The target is a DUF4258 domain-containing protein.

Target sequence: MNKIRFEVRSTLDVMIRTTEEYWELITELKHPIIKKYENEVKETLQDPDEVRVSKKDSTVFLYYKQYRRLKMRYICVLTKRLNSEGFIISAYLADKIKKGNIIWQKKS

Starting minibinder sequence: NEDEDEQREEDKFLIDTDLGTIVYNINVQGMDPNSPQMIKLLQDHIAAAEPKAKVSKIIAAFVEVLRKFLDLSKNGKLSYEAMQALLREFYAAN

Folding the sequences together gives this model.
Amino acid sequence: MNKIRFEVRSTLDVMIRTTEEYWELITELKHPIIKKYENEVKETLQDPDEVRVSKKDSTVFLYYKQYRRLKMRYICVLTKRLNSEGFIISAYLADKIKKGNIIWQKKS
Amino acid sequence: NEDEDEQREEDKFLIDTDLGTIVYNINVQGMDPNSPQMIKLLQDHIAAAEPKAKVSKIIAAFVEVLRKFLDLSKNGKLSYEAMQALLREFYAAN
């Protein structure tokens, strides 16, 4: 088993983790800007503005949180979930929330 | 072209979810990357992606990565290092 870099309990009560090797893939190759926002990725999972499920894969969940210090852009954390376990498969900055169907929103 | 950009973004999303499933099976479920179960998993992902690969260059490139994983697995040589090396090449080119 690859070494766990971090694991957090999401707002959906799912334990979501990433490994050292997969985090490296995200931050060195897929979305380098996320490298400096590891804490915000954790916050987005723990306290998102909303969570959506992928239209094409019901085991894929998108966690969105808007950050004022990022010029009101969102961090989107893409996860693969089976039962109450989850795995981070991507994280990126987005200008808008476009993908997926809403399944949870933070109450104002 | 916004339509091509949206299609390319959708294709990258599909690649992310396919790769995420494969890695989940190894890292979380403890699947041996050289097992018959891994060979079947890779074959299933390749077969599911082939129709889209006919019309999407990035999906076609990803299918070629999966075929290389499959070949390595059949020869008992698939490892995290081998997967990462191939994925590094894929993301650099796409």
């Amino acid at each position: 088993m690859n070494k766990i870099r971090f694991e957090v309990r999401s707002t959906l009560d799912v334990m979501i983790r990433t490994t050292e090797e997969y985090w490296e893939l995200i931050t060195e190759l897929k979305h380098p800007i996320i490298k400096k926002y590891e804490n915000e990725v954790k916050e987005t999972l723990q306290d998102p503005d909303e969570v959506r499920v992928s239209k094409k894969d019901s085991t894929v969940f998108l966690y969105y949180k808007q950050y004022r210090r990022l010029k009101m852009r969102y961090i989107c954390v893409l996860t693969k979930r089976l039962n109450s376990e989850g795995f981070i498969i991507s994280a990126y900055l987005a200008d808008k929330i476009k993908k997926g169907n809403i399944i949870w929103q933070k109450k104002s | 072209n916004e339509d091509e950009d949206e299609q390319r973004e959708e294709d990258k999303f599909l690649i992310d979810t396919d790769l995420g499933t494969i890695v989940y099976n190894i890292n979380v479920q403890g699947m041996d990357p050289n097992s018959p179960q891994m060979i079947k998993l890779l074959q299933d992902h390749i077969a599911a992606a082939e129709p889209k690969a006919k019309v999407s260059k990035i999906i076609a490139a990803f299918v070629e990565v999966l075929r290389k994983f499959l070949d390595l697995s059949k020869n008992g040589k698939l490892s995290y290092e081998a997967m990462q090396a191939l994925l590094r090449e894929f993301y650099a080119a796409n």

Every structure and outcome here is a computed prediction, with no laboratory measurement behind it.

## Variant 1: V23F

The starting design is our first template, and its Val23, on helix 1, rests against target Tyr22. How does V23F change predicted affinity?

Result: Predicted affinity rises, and this variant becomes the template. Phe23 keeps target Tyr22 and also reaches Phe87, so the larger ring probably fills this aromatic patch better.

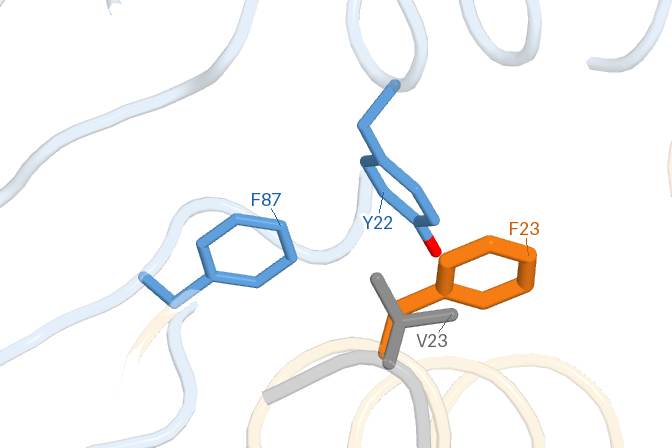
V23F with target Tyr22 and Phe87, showing the old side chain in gray, the new one in orange and target residues in blue. Dashes in these pictures mark polar contacts in a single prediction; the discussion ignores those that don't recur across predictions.

## Variant 2: D16Y

Binder Asp16, on helix 1, forms a salt bridge with target Lys30 and touches Ser90. What is the expected outcome of D16Y?

Result: Probably diminished binding, so Asp16 stays. Tyrosine still touches target Lys30 but loses the salt bridge and the Ser90 contact, suggesting that a compact, negative side chain belongs here.

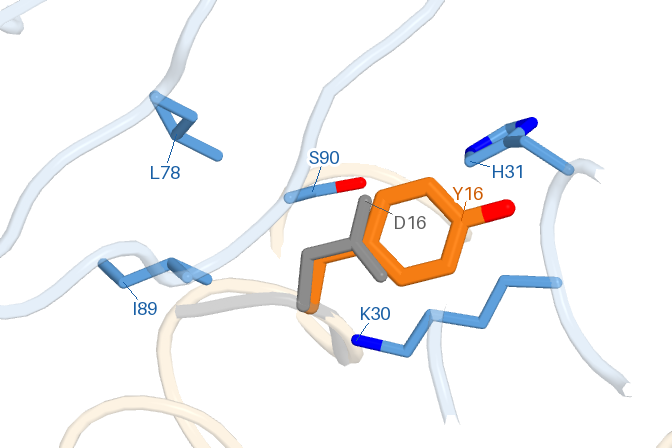
D16Y among target Lys30, His31, Leu78, Ile89 and Ser90.

## Variant 3: F23D

The template's Phe23 lies against target Tyr22 and Phe87. Is F23D predicted to enhance binding?

Result: No, predicted binding is greatly diminished, and Phe23 stays. Aspartate finds no stable contact, and the binder adopts a different pose. A charge that prefers water is likely a poor match for two aromatic rings.

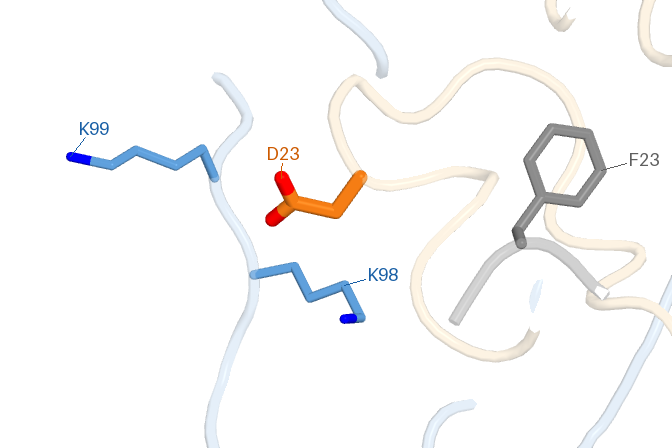
F23D, with the old binder laid onto the new pose and target Lys98 and Lys99 drawn.

## Variant 4: E10Q

Binder Glu10, early in helix 1, makes salt bridges with target Lys56 and Lys99. Is E10Q predicted to be affinity-enhancing, affinity-reducing or affinity-neutral?

Result: Affinity-neutral in the prediction, so the template is unchanged. Glutamine only grazes target Lys99, while binder Thr17 gains contact with target Ile89. The salt bridges seem to contribute little.

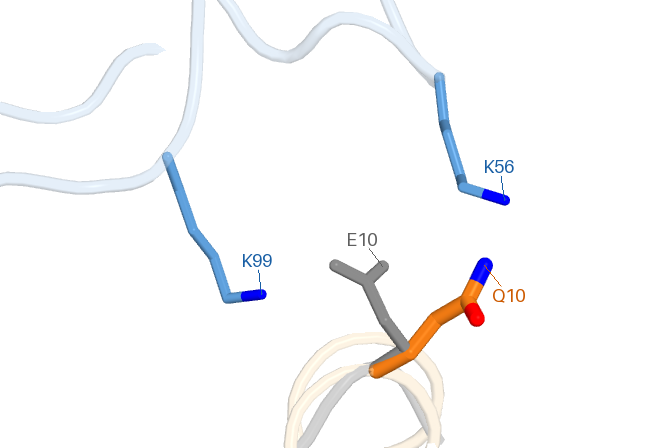
E10Q beside target Lys56 and Lys99.

## Variant 5: T17S

Binder Thr17, on helix 1, sits against Val60 on a target strand. Which is predicted to bind more strongly, T17S or the template?

Result: The variant is predicted to be far stronger and becomes the template. Ser17 hydrogen-bonds to target Asp57 and Lys80, perhaps because dropping the methyl group lets the hydroxyl turn toward them. Among other shifts, binder Tyr24 gains a hydrogen bond to target Glu85.

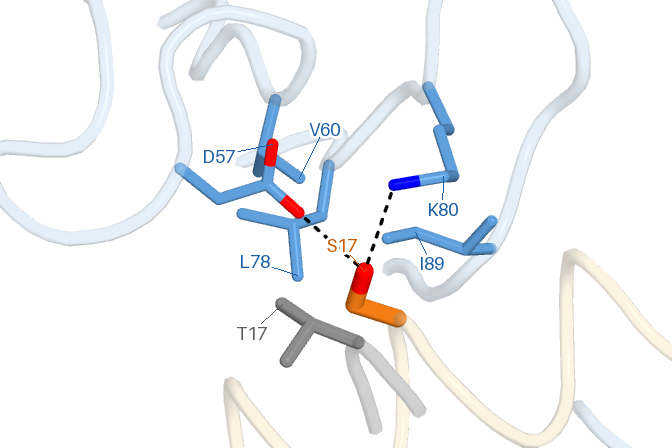
T17S among target Asp57, Val60, Leu78, Lys80 and Ile89.

## Variant 6: D5E

Binder Asp5, near the start of helix 1, has no consistent contact with the target. What happens to predicted affinity with D5E?

Result: Predicted affinity holds steady, and Asp5 stays. Glutamate finds no partner either, so this position probably lies outside the interface.

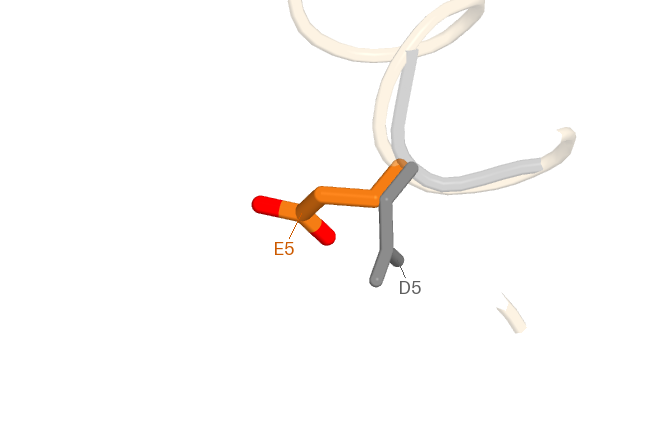
D5E, with no target residue close enough to draw.

## Variant 7: R88Y

On helix 4, binder Arg88 leans on target Leu29. What should we expect from R88Y?

Result: Much weaker binding is expected, so the edit is dropped. Tyrosine still touches target Leu29, while binder Gln84 loses contact with target Leu25. A bulky, rigid ring may fit poorly here, but the contacts do not explain so large a fall.

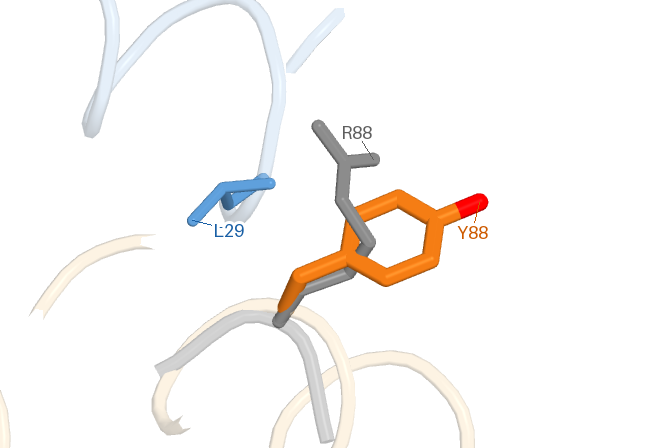
R88Y next to target Leu29.

## Variant 8: Y24M

Binder Tyr24, on helix 1, lies against target Leu82, Glu85 and Phe87 and hydrogen-bonds to Asn83 and Glu85. Does Y24M enhance modelled binding?

Result: No, modelled binding falls sharply, and Tyr24 stays. Methionine touches target Lys80, Leu82, Gly86 and Phe87 but makes neither hydrogen bond, and binder Ser17 loses its bond to target Lys80. Hydrophobic contact alone apparently cannot replace a ring tipped with a hydroxyl.

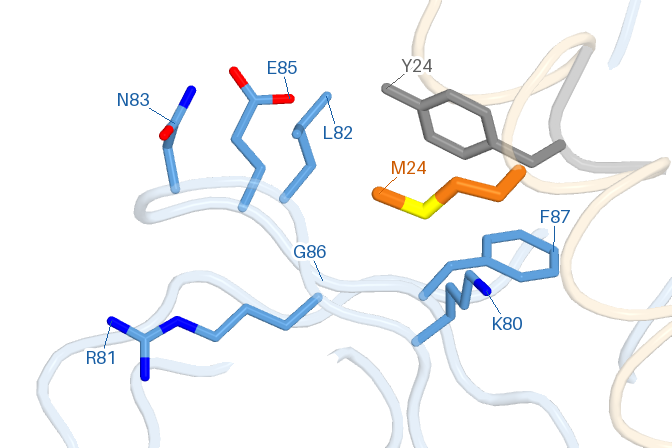
Y24M along target Lys80, Leu82, Asn83, Glu85, Gly86 and Phe87.

## Variant 9: N27Q

Binder Asn27, on helix 1, hydrogen-bonds to target Thr19 and, backbone to backbone, to Asn2. Is N27Q expected to raise affinity, lower it or leave it alone?

Result: Expected affinity is about the same, so Asn27 stays. Glutamine preserves both bonds and adds one to target Glu21. That extra bond may do little more than replace one with water.

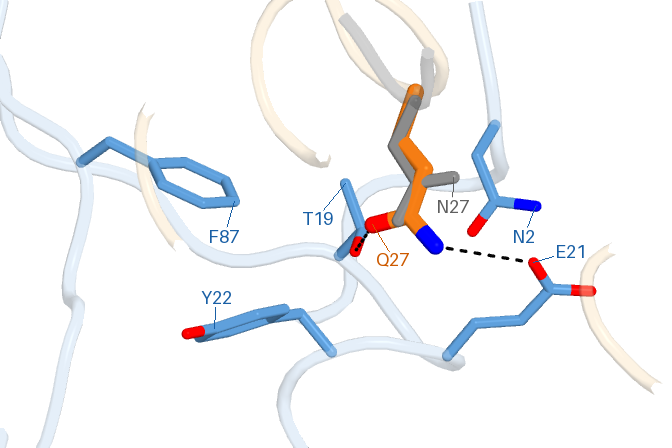
N27Q with target Asn2, Thr19, Glu21, Tyr22 and Phe87.

## Variant 10: Y91H

Binder Tyr91, on helix 4, rests on target Leu29 and Lys30. Which has the stronger predicted binding, Y91H or the template?

Result: Neither; the predictions look equivalent, and Tyr91 stays. Histidine touches the same two residues, so a smaller ring seems sufficient.

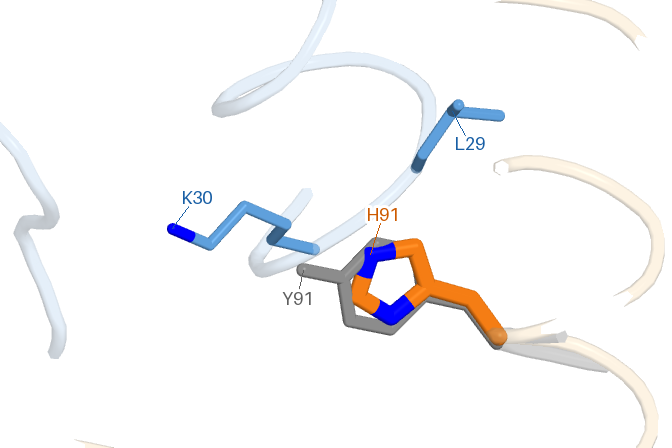
Y91H beside target Leu29 and Lys30.

## Variant 11: G20M

Binder Gly20, on helix 1, only brushes target Tyr22, Phe87 and Ile89. How does predicted affinity respond to G20M?

Result: Predicted affinity falls, so Gly20 stays. Methionine presses against all three residues, but binder Ser17 loses its hydrogen bond to target Asp57, and binder Asn27 and Val28 lose some packing. The added bulk may keep the helix from seating closely.

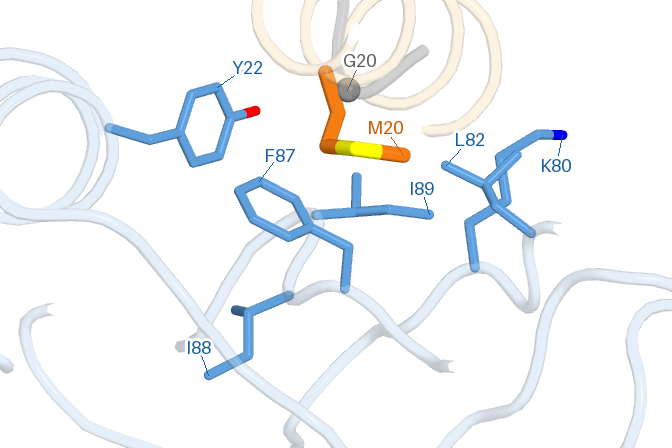
G20M among target Tyr22, Lys80, Leu82, Phe87, Ile88 and Ile89.

## Variant 12: F13M

Binder Phe13, on helix 1, contacts target Leu62, Leu78, Tyr92 and Lys99. What binding outcome is expected from F13M?

Result: Probably improved binding, and this variant becomes the template. Methionine keeps target Leu78 and Lys99 and trades Leu62 and Tyr92 for Val60. A flexible chain may follow this hydrophobic surface better than a rigid ring. Binder Gln84 also gains a hydrogen bond to target Glu24.

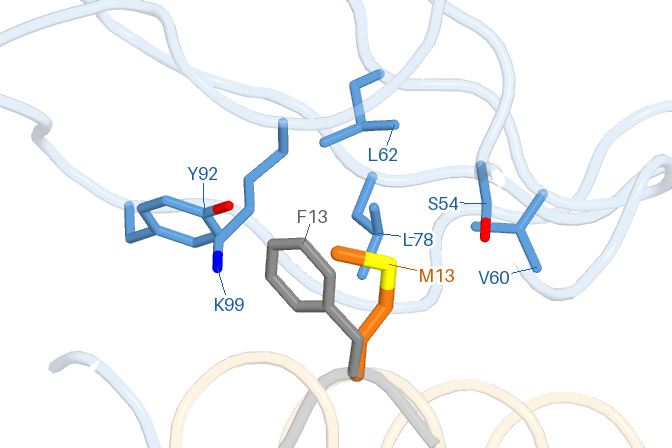
F13M with target Val60, Leu62, Leu78, Tyr92 and Lys99.

## Variant 13: E10H

In this template, Glu10 forms a salt bridge with target Lys99. Is predicted binding enhanced by E10H?

Result: No, the prediction is essentially unaltered, and Glu10 stays. Histidine gives up the salt bridge and rests against target Lys56, again suggesting that negative charge is optional here.

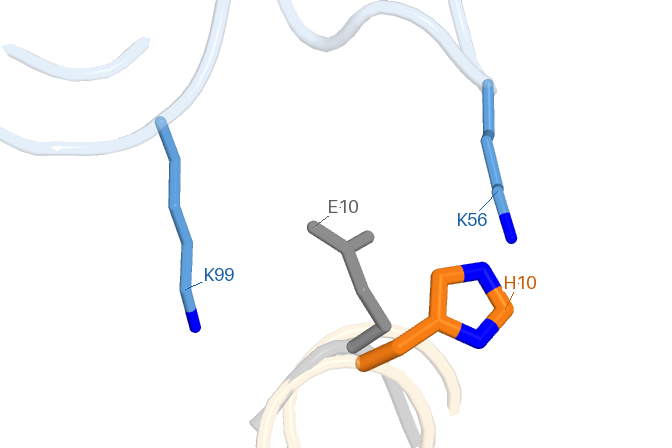
E10H near target Lys56 and Lys99.

## Variant 14: V28L

Binder Val28, on helix 1, touches target Arg17 and Phe87. Is V28L enhancing, reducing or neutral for computed affinity?

Result: It is computed to be neutral, so Val28 stays. Leucine keeps target Phe87 and swaps Arg17 for Ile4 and Thr19, which looks like an even exchange of packing.

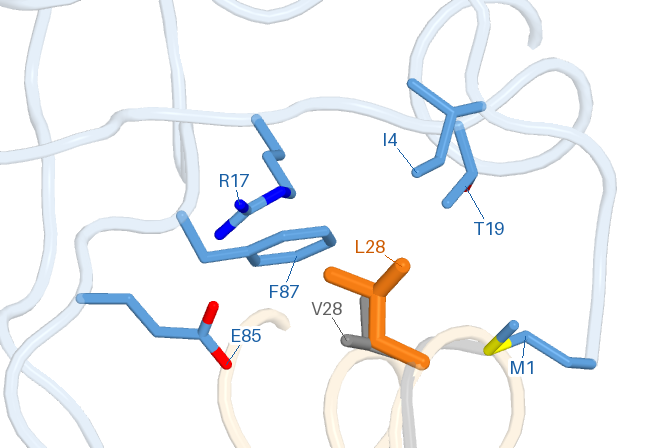
V28L among target Ile4, Arg17, Thr19 and Phe87.

## Variant 15: Y91H

With Met13 now in the template, binder Tyr91 still lies against target Leu29 and Lys30. Does Y91H or the template bind more strongly in the prediction?

Result: Neither is predicted to have the edge, and Tyr91 stays. Histidine again keeps both contacts, so tyrosine's hydroxyl seems dispensable here.

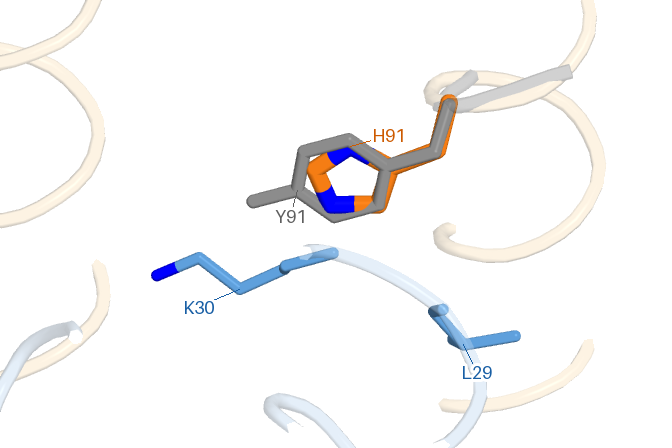
Y91H with target Leu29 and Lys30.

## Variant 16: E10D

Binder Glu10 pairs its charge with target Lys99. What does shortening it with E10D do to predicted affinity?

Result: Predicted affinity stays level, and the template is unchanged. Aspartate forms salt bridges with both target Lys56 and Lys99. These lysines sit in loops, where mobility and water may blunt the value of charge pairing.

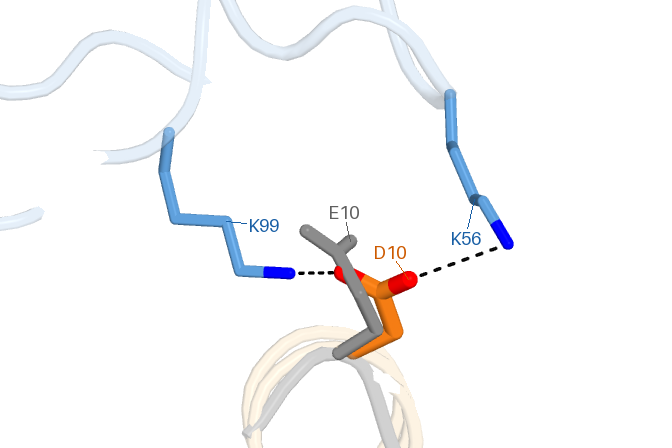
E10D alongside target Lys56 and Lys99.

## Variant 17: Y24A

Binder Tyr24 still contacts target Leu82 and Phe87 and hydrogen-bonds to Asn83 and Glu85. What is the expected effect of Y24A?

Result: Greatly diminished binding is expected, so Tyr24 stays. Alanine keeps only target Phe87, and binder Asn27 loses its backbone bond to target Asn2. Together with Y24M, this points to tyrosine's combined packing and hydrogen bonding as an anchor.

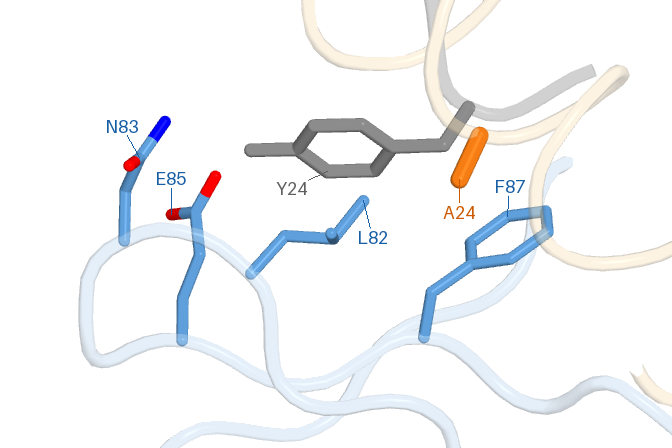
Y24A with target Leu82, Asn83, Glu85 and Phe87.

## Variant 18: R88V

Binder Arg88 rests against target Leu29. Is R88V predicted to strengthen binding?

Result: No, predicted binding is about the same, and Arg88 stays. Valine keeps the contact, so the charge seems unnecessary. Binder Gln84 loses target Glu24 and Leu25 without evident cost, which suggests that the lost Leu25 contact alone did not sink R88Y.

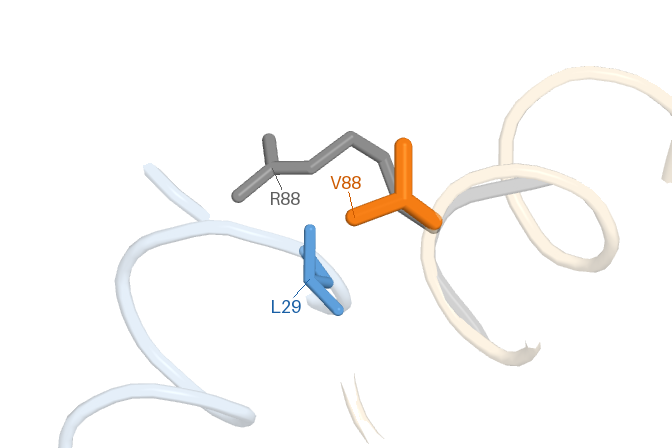
R88V beside target Leu29.

## Variant 19: Q84Y

Binder Gln84, on helix 4, hydrogen-bonds to target Glu24 and touches Leu25. Does the prediction class Q84Y as affinity-enhancing, affinity-reducing or affinity-neutral?

Result: It is predicted to be affinity-neutral, so Gln84 stays. Tyrosine spreads across target Glu24, Leu25 and Leu29, perhaps offsetting the lost hydrogen bond with wider packing.

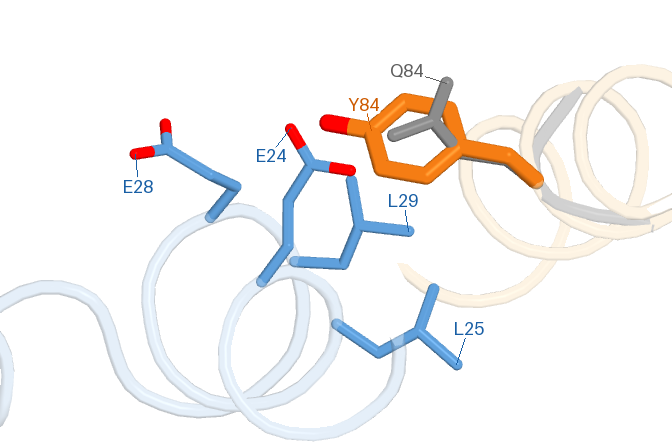
Q84Y along target Glu24, Leu25, Glu28 and Leu29.

## What this target wants

The best design carries V23F, T17S and F13M. It is predicted to bind far better than the start, and its interface is modelled with confidence.

Final sequence: NEDEDEQREEDKMLIDSDLGTIFYNINVQGMDPNSPQMIKLLQDHIAAAEPKAKVSKIIAAFVEVLRKFLDLSKNGKLSYEAMQALLREFYAAN

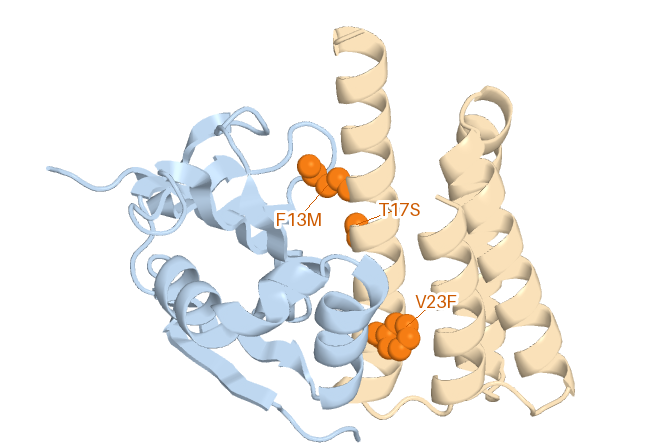
The final complex, with the target in pale blue, the binder in pale orange and side chains that differ from the start as orange spheres.

The predictions favor a closely seated binder helix 1, with flexible, hydrophobic Met13 against target Val60 and Leu78, and aromatic Phe23 against target Tyr22. They also favor specific polar pairs: acidic Asp16 with target Lys30, the small Ser17 with target Asp57 and Lys80, and Tyr24 with target Asn83 and Glu85 while its ring covers Leu82 and Phe87.

Binder positions 5, 10, 27, 28, 84 and 91 tolerate the edits tried, and extra contacts there bring no clear predicted gain. Position 88 accepts arginine or valine against target Leu29. The predictions argue against tyrosine at binder position 16 or 88, bulk in place of Gly20, a negative charge at 23, and giving up Tyr24.